# Antibody Fv variants against a Rhodomicrobium FeoC domain protein

The target is the transcriptional regulator HTH-type FeoC domain-containing protein from Rhodomicrobium.

Target sequence: MITLSELGRYLENRGQATLSEMSIHFGSSRDAVRGALDLMVSKGRVRKLPVSQAPCGCGCSASCECVEVFEWVGPKSGPTH

Starting Fv, numbered sequentially along each chain: VH: EVQLVESGAEVKKPGSSVKVSCKASGYTFTGSTMHWVRQAPGQGLEWMGGINLRYGLPYYAQKFQGRVTITADESTSTAYMELSSLRSEDTAVYYCARSNFKRGRVLDVWGQGTTVTVSS VL: QSALTQPASVSGSLGQSVTISCTGTSSEIGDGGFVSWYQQHPGKAPNLMIYESNRASGVSNRFSGSKSGNTASLTISGLQAEDEADYYCSSSPQSGIFVFGGGTKLTVL

Computed backbone of the complex, before any changes:
């Protein structure tokens, strides 16, 4: 089972990563990784990018997954000077 | 040193297409997104679309979807914007601008612009 | 695609302060949007000045950005002649997507 801390560090270092890349890197299912990412998104630490308008040959189906990209946001800074 | 160099000015007839290039240097091309912003004479800035250069994923403004195609060639560090079915109101300066992944969601480096004139 | 609302023009005297507003939706400006400000002198490409409340590298501390509700504001204090330019707000309501305001012409009196 991956930790939010490990997933967060991975995303912070890369800036952006796909669900597939993270699933392969951590050896975890897409559903497990997505669950962790959804929590990080709800806390404002990570953001999911919108779906691209580029054709995904077979569409967004279970047999041909659309590319899902997540980006690191991190904790929001306080006021800047 | 971080630089975006656009292709030269174009004069086009209505109904034709134009393809503007934007060559990047001085940074890691695939660590960024590239965007196209146009400005008609005397008018404001208008975002047309962009491309995630790490994954090759384009995003288009609804107004231009169907007429604009944004692509990139990693081997030459060059992004392209092609606008089809040109009309006179497409006369504008076309800028490329990058957004670096680490800063995100801002256009921090701009090309000098490519003037496209659509006239009969 | 929606446009952000800016006043068409603002003016201020040398040494004074001016504030340029930028109004949009909650997804464009409020908690969901990422707001940036660009300065454009005639014949030149736009130049990033402010992103959220941060100054871009090399930008004078006379420039500051803030937002409240669905309105973002650019404040320029100690106005100088070279501040006379067009100013655009922009929002990135989602990563990889941008919208611009109509622009504000700043005249320094």
């Amino acid at each position: 089972m991956i930790t939010l801390s490990e997933l967060g560090r991975y995303l912070e270092n890369r800036g952006q990563a796909t669900l597939s890349e993270m699933s392969i890197h951590f050896g975890s299912s897409r559903d497990a990784v997505r669950g962790a990412l959804d929590l990080m998104v709800s806390k404002g630490r990570v953001r999911k990018l919108p779906v691209s308008q580029a054709p995904c040959g077979c569409g967004c189906s279970a047999s041909c997954e659309c590319v899902e990209v997540f980006e690191w946001v991190g904790p929001k800074s306080g006021p800047t000077h | 040193e971080v630089q975006l160099v656009e292709s030269g000015a174009e004069v086009k007839k209505p109904g034709s297409s134009v393809k503007v290039s934007c060559k990047a240097s001085g940074y890691t091309f695939t660590g960024s997104t590239m965007h196209w912003v146009r400005q008609a004479p005397g008018q404001g800035l208008e975002w047309m679309g962009g491309i995630n250069l790490r994954y090759g994923l384009p995003y288009y403004a609804q107004k231009f979807q169907g007429r604009v195609t944004i692509t990139a060639d990693e081997s030459t560090s060059t992004a392209y914007m092609e606008l089809s079915s040109l009309r006179s109101e497409d006369t504008a300066v076309y800028y490329c601008a990058r957004s670096n992944f680490k800063r995100g969601r801002v256009l921090d480096v701009w090309g000098q612009g490519t003037t496209v004139t659509v006239s009969s | 695609q929606s446009a952000l609302t800016q006043p068409a023009s603002v003016s201020g005297s040398l040494g004074q302060s001016v504030t340029i507003s930028c109004t949009g939706t909650s997804s464009e400006i409020g908690d969901g949007g990422f707001v940036s400000w660009y300065q454009q002198h005639p014949g030149k490409a736009p130049n990033l000045m402010i992103y959220e409340s941060n100054r871009a590298s090399g930008v004078s501390n006379r420039f500051s950005g803030s937002k409240s509700g669905n309105t973002a504001s650019l404040t320029i204090s100690g106005l100088q002649a070279e501040d006379e330019a067009d100013y655009y707000c922009s929002s990135s309501p989602q990563s990889g997507i941008f919208v611009f305001g109509g622009g504000t012409k700043l005249t320094v009196l």

All structures and binding effects here are inferred by computation, not measured.

## CDR-H2 and the surrounding loops

Variant 1 makes VH Y55I, L57N and F101L and VL S53Q in the starting design, which serves as the template. Predicted affinity falls. In the template, VH Y55 hydrogen-bonds to target R14 and E21 and lies against T18, E21 and V69. VH L57 touches target S52 and V67, and VH F101 rests on target Q16. Isoleucine cannot supply the tyrosine's hydrogen bonds, a plausible cost, but the variant has no reliable modelled placement.

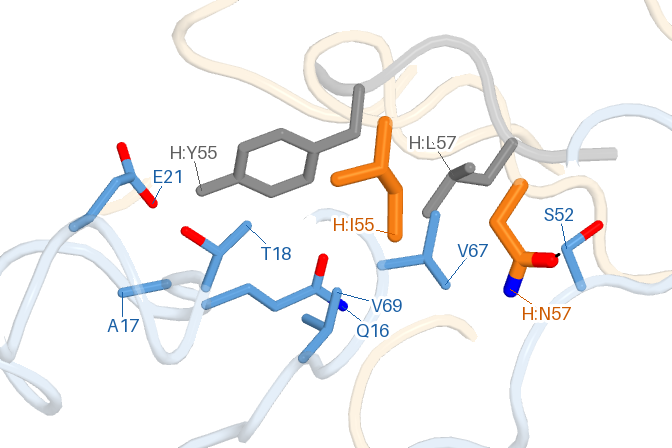
VH Y55I and L57N, with old side chains in gray, new ones in orange, and target residues including T18, E21 and V67 in blue. These views use one predicted model apiece and draw its polar contacts as dashes; the text counts only contacts that most of the models share.

Variant 2 combines VH R54Y and L57T with VL S53G and S95Y, and predicted binding is reduced. VH R54 had bonded to the target backbone at R14 and Q16, while VL S95 touched target L49 and bonded to E71. Tyrosine may be too bulky for the serine's site, though the new contacts are uncertain.

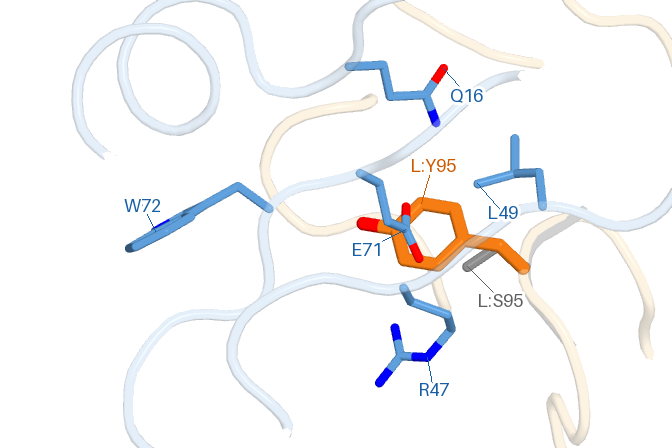
VL S95Y laid onto the template's pose, near target R47, L49 and E71.

Variant 3, with VH P58A and F101L and VL Q94R, is predicted to be deleterious. The template's VH P58 touches target A54 and bonds through its backbone to S52 and Q53, and VL Q94 sits against target P50. Without a dependable model of the new complex, the loss cannot be traced to one substitution.

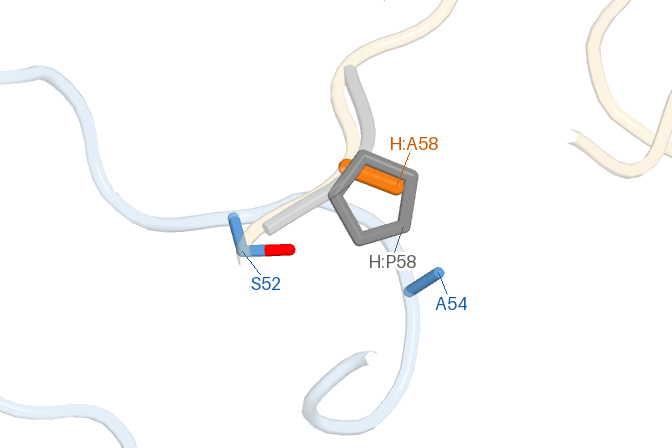
VH P58A beside target S52 and A54.

## The tyrosines of CDR-H2

In variant 4, VH Y55T, Y59G and F101L accompany VL S53H, and the modelled interaction gets weaker. VH Y59 had covered target P50 and S52 and bonded to the P50 backbone, whereas VL S53 had no lasting contact. Removing three aromatic rings probably takes away much of the packing surface, and no clear binding geometry emerges.

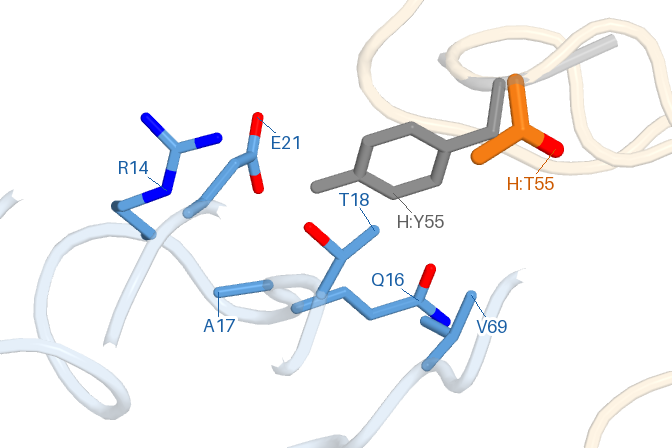
VH Y55T laid onto the template's pose, near target R14, T18, E21 and V69.

Variant 5 carries VH Y55F and Y59E and VL I97H. Its predicted affinity falls. Phenylalanine keeps the ring at VH 55 but lacks the hydroxyl suited to target R14 and E21. The other substitutions put polar groups where VH Y59 and VL I97 met the nonpolar ring of target P50. Either change could matter, but the model leaves the complex unresolved.

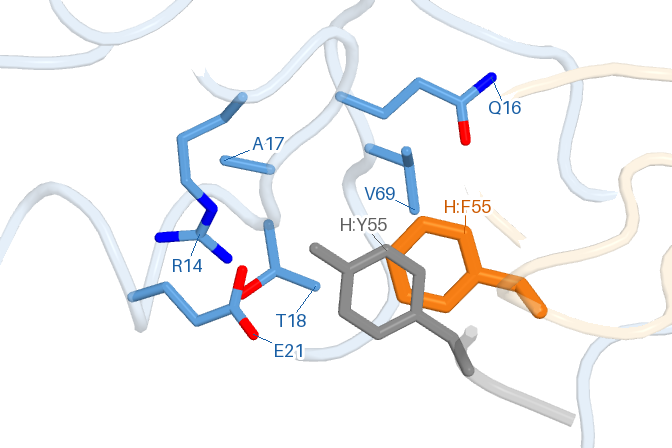
VH Y55F with target R14, T18, E21 and V69.

With VH Y55I and VL S53A and N54H, variant 6 shows reduced predicted binding. Its placement is also uncertain. Neither VL position steadily touches the target in the template, so losing the ring and hydroxyl of VH Y55 is the likeliest cause, although indirect effects from CDR-L2 remain possible.

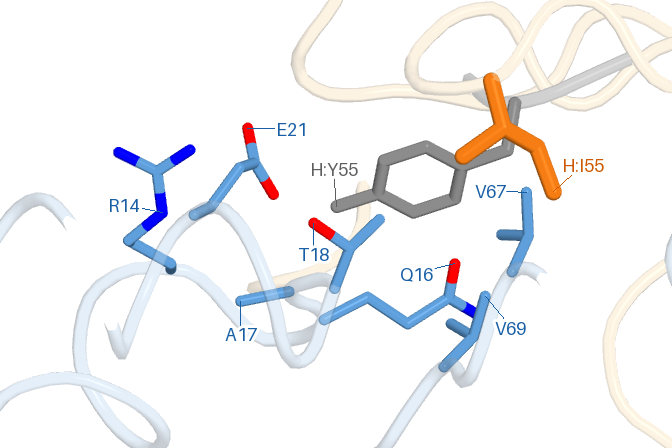
VH Y55I among target R14, T18, E21, V67 and V69.

Variant 7 introduces VH Y59I and F101H and VL S53L, a set predicted to be deleterious. Isoleucine cannot reproduce the bond from VH Y59 to the target P50 backbone, and histidine offers target Q16 a smaller, more polar ring. These explanations rest on the old contacts, since the new ones cannot be assigned.

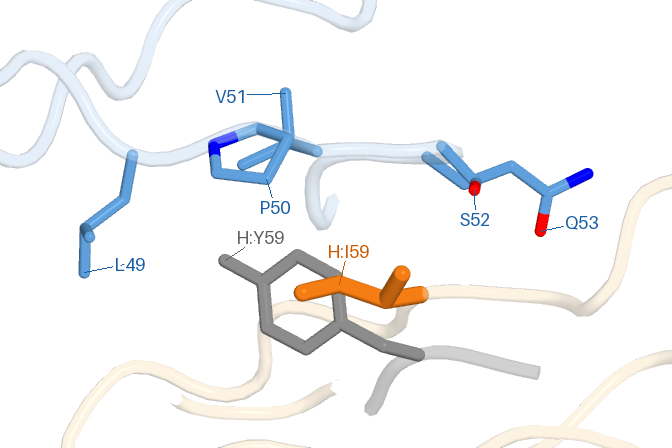
VH Y59I along the target stretch from L49 to Q53.

## Loops facing the target's strands

Variant 8 brings together VH T33D, N52I and P58A and VL G96S. Predicted affinity rises sharply. VH N52 had hydrogen-bonded to target Q16. Now VH D33, at a position with no steady contact before, takes that partner, while VH I52 lies against target L49 and V69. Keeping Q16 paired while adding hydrophobic contact may outweigh placing the aspartate near target E71.

The Fv also shifts. VH A58 bonds backbone to backbone with target S52, giving up the proline's contacts with Q53 and A54, and the VL S96 backbone bonds to target R47. VH L57 and Y59 move from target S52 onto V51, and the tyrosine loses its bond to P50. No substitution is isolated, and all four carry forward as the new template.

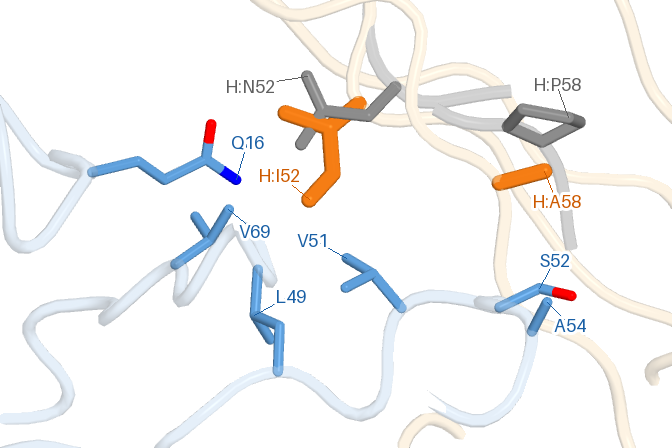
VH P58A and N52I with target Q16, L49, S52 and V69.

Variant 9 adds VH R105Y and VL D31Q and S96W, and the modelled interaction gets much weaker. VH R105 had lain against target R47 and V73, despite sharing a positive charge with R47. Any relief of that repulsion is insufficient here. Tryptophan may crowd the spot where the VL S96 backbone meets target R47, though there is no trustworthy geometry to check.

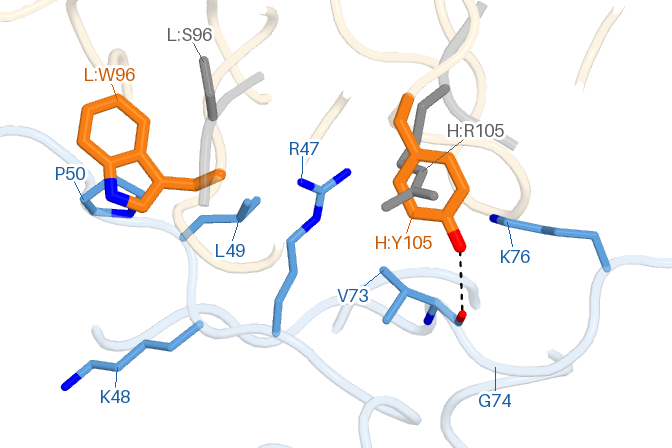
VH R105Y and VL S96W near target R47, L49 and V73.

Variant 10 makes VH D33T and S99F and VL Q94R. Predicted binding is reduced. VH T33 only grazes target Q16, and VH F99 finds no steady partner. VL 94 trades its bonds to the target backbone at V41 and V46 for one at K48, and leans on R47 and L49. The Fv shifts and VH I52 leaves target L49 and V69, which, with the lost Q16 bond, plausibly explains the decline.

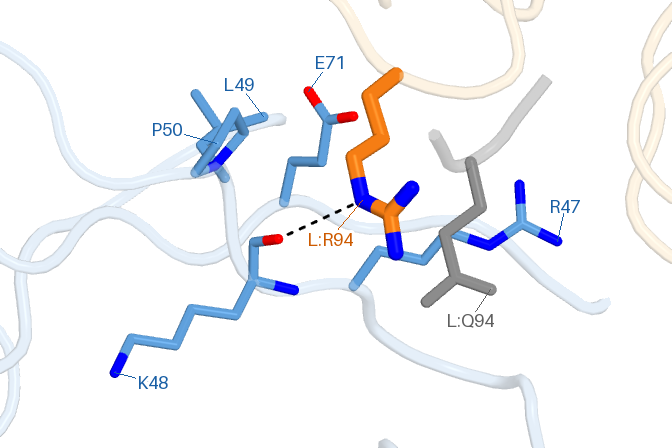
VL Q94R near target R47, K48 and L49, with the old binder laid onto the new pose.

In variant 11, VH S99Y joins VL Q94R and I97F, and predicted binding is greatly improved. Where VH S99 had no steady contact, tyrosine hydrogen-bonds to target R47 and E71 and rests against E71. Its hydroxyl can both donate and accept, which suits this oppositely charged pair. VL F97 spreads across target R47, L49 and P50, where isoleucine reached only P50. VL R94 bonds to the target G44 backbone and touches V73.

Elsewhere, VH K102 gains contact with target R14, while VH R54 loses its bonds to the target backbone. VL Q94R also appears in two weaker variants, so the new aromatics are the likelier contributors. The template now takes on all three substitutions.

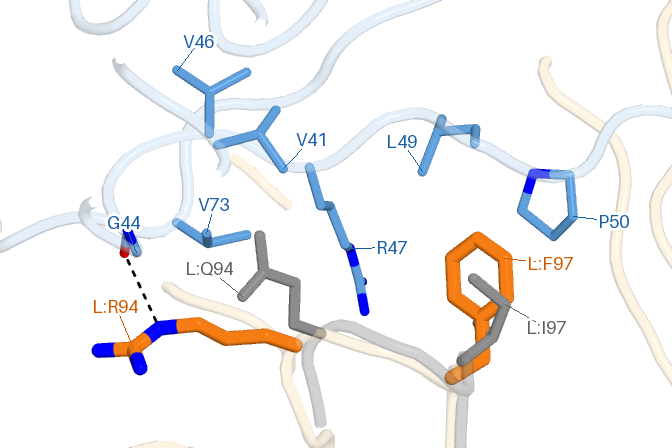
VL Q94R and I97F with target G44, R47, L49, P50 and V73.

## CDR-H2 and the CDR3 aromatics

Variant 12, carrying VH Y55R, Y59A, F101L and R105E, is predicted to be strongly deleterious. The Fv binds differently in the model. VH R55 forms a salt bridge with target D38, far along the chain from the tyrosine's partners R14 and E21, and VH E105 pairs with target K43 and R45. VH L101 moves to target G44, and VH A59 loses the packing on target P50 and V51. The new charge pairs apparently do not repay the lost aromatic contacts.

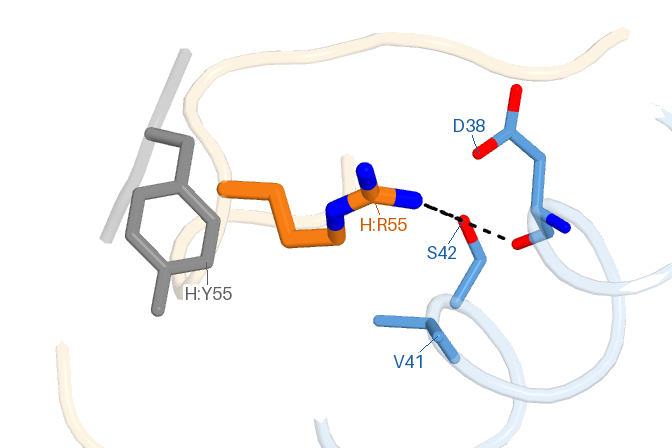
VH Y55R near target D38, V41 and S42, with the old binder laid onto the new pose.

Variant 13 has VH I52W, R54W and Y59I and VL F97V. Predicted affinity falls steeply. Tryptophan may overfill the site VH I52 occupies on target L49 and V69, while the smaller residues at VH 59 and VL 97 would cover less of target P50. No convincing complex is available to separate these possibilities.

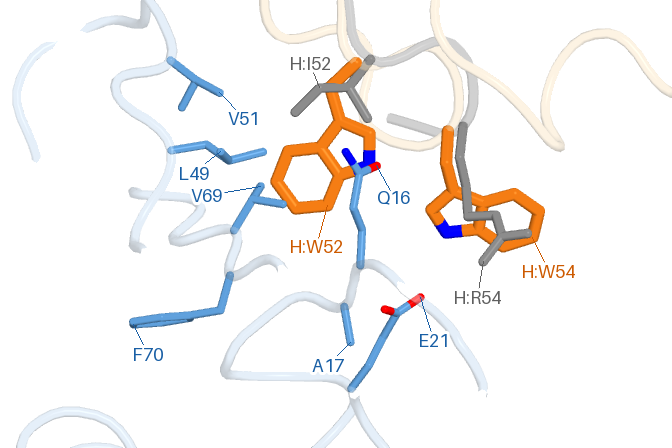
VH I52W and R54W laid onto the template's pose, near target Q16, E21, L49 and V69.

Variant 14 restores four starting residues through VH I52N, A58P and Y99S and VL F97I, and the modelled interaction gets far weaker. The Fv has no settled position. It lacks the VH tyrosine that linked target R47 and E71, along with the VH isoleucine and VL phenylalanine that covered target L49, suggesting that these contacts matter as a group.

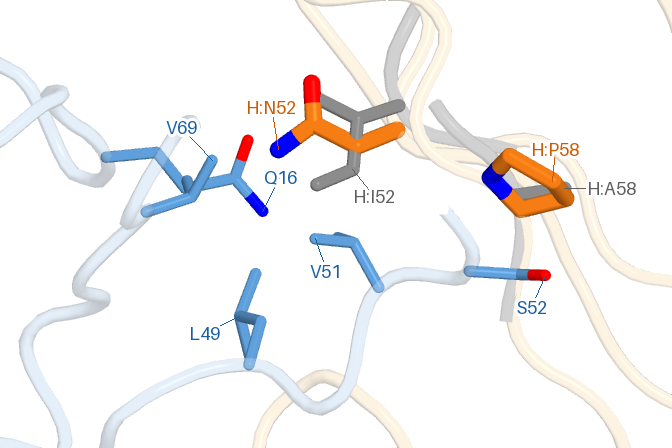
VH I52N and A58P laid onto the template's pose, near target Q16, L49, S52 and V69.

Variant 15 pairs VH I52N and A58T with VL S96G and F97I. Predicted binding is greatly reduced. VH N52 leaves target L49 and V69 and bonds to Q16, while VH D33 loses its own bond there. VH T58 loses the backbone bond to target S52, and VL I97 reaches only target P50. VL G96 keeps its backbone bond to target R47, so that bond does not require serine. With VH Y99 still present, uncovering target L49 is a plausible cause.

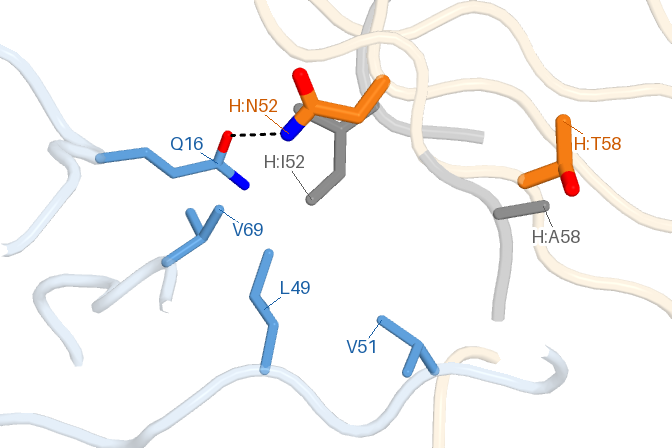
VH I52N and A58T with target Q16, L49, V51 and V69.

## Around target Q16 and E71

With VH D33E and I52V and VL F97Y, variant 16 falls in predicted affinity. VH E33 preserves the bond to target Q16 and remains near E71. The shorter VH V52 only brushes target Q16, L49 and V51, and VL Y97 loses the steady packing on target R47, L49 and P50. This nonpolar patch seems sensitive to a missing carbon, an added hydroxyl, or both.

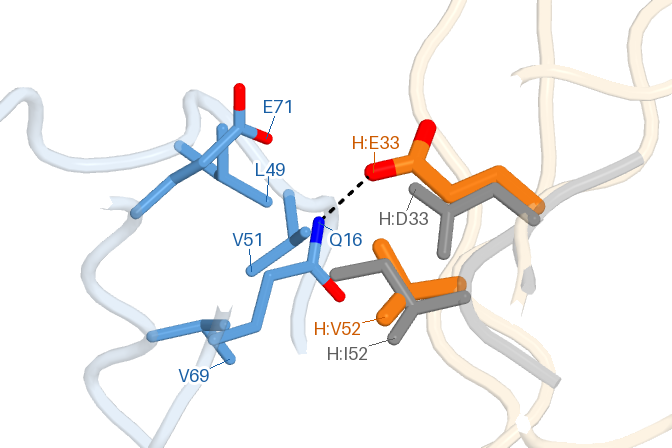
VH I52V and D33E near target Q16, L49, V69 and E71.

Variant 17 makes VH R54K and Y99F and VL S92K, a combination predicted to be highly deleterious. VH K54 stays near the positive charge of target R14. Without the hydroxyl, VH F99 loses its hold on target R47 and E71. VL K92, replacing a serine that only skimmed target R47, forms a salt bridge with E71 but brings a like charge close to R47. VH I52 also loses target L49, and VH Y59 loses target P50. The missing hydroxyl and the added charge may both contribute.

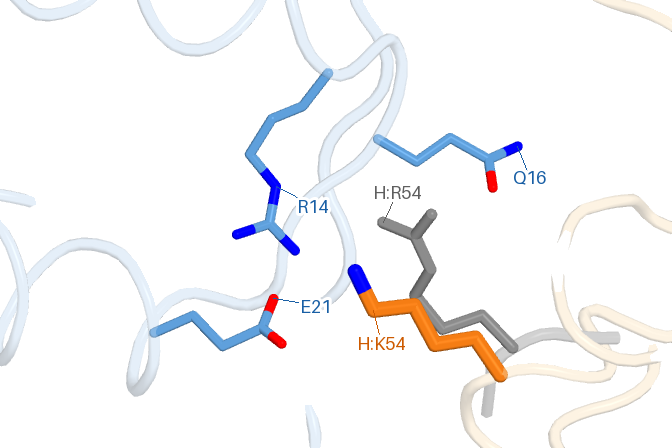
VH R54K beside target R14, Q16 and E21.

## The whole interface

The best design is variant 11, with much stronger predicted binding than the start. It carries VH T33D, N52I, P58A and S99Y and VL Q94R, G96S and I97F.

Its sequence: VH: EVQLVESGAEVKKPGSSVKVSCKASGYTFTGSDMHWVRQAPGQGLEWMGGIILRYGLAYYAQKFQGRVTITADESTSTAYMELSSLRSEDTAVYYCARYNFKRGRVLDVWGQGTTVTVSS VL: QSALTQPASVSGSLGQSVTISCTGTSSEIGDGGFVSWYQQHPGKAPNLMIYESNRASGVSNRFSGSKSGNTASLTISGLQAEDEADYYCSSSPRSSFFVFGGGTKLTVL

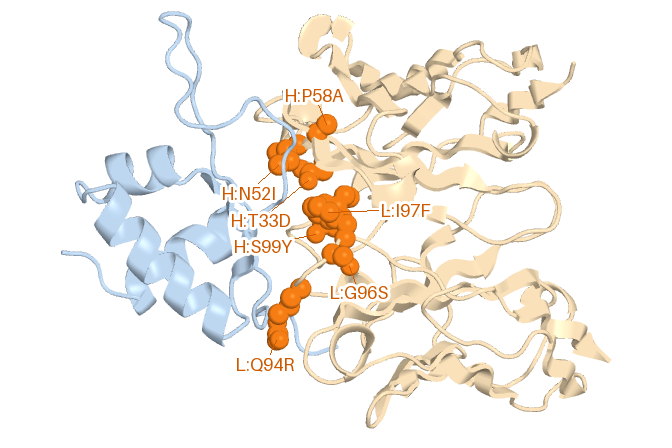
The final complex, with the target in pale blue, the binder in pale orange, and side chains that differ from the start as orange spheres.

The predictions favor well-fitted nonpolar cover over target L49, P50, V51 and V69, supplied by isoleucine at VH 52, phenylalanine at VL 97 and the ring of VH Y59. They also favor tyrosines that link oppositely charged target residues: VH Y55 at R14 and E21, and VH Y99 at R47 and E71. An acidic side chain at VH 33 can hydrogen-bond to target Q16, with VH F101 packed alongside. Small residues at VH 58 and VL 96 accommodate backbone bonds to target S52 and R47.

Because substitutions always come in groups, each preference is an inference. The predictions argue against stripping rings or hydroxyls from the interface tyrosines, resizing or adding polarity at VH 52 and VL 97, placing bulky aromatics at VL 95 or 96, and gaining salt bridges at the expense of existing packing.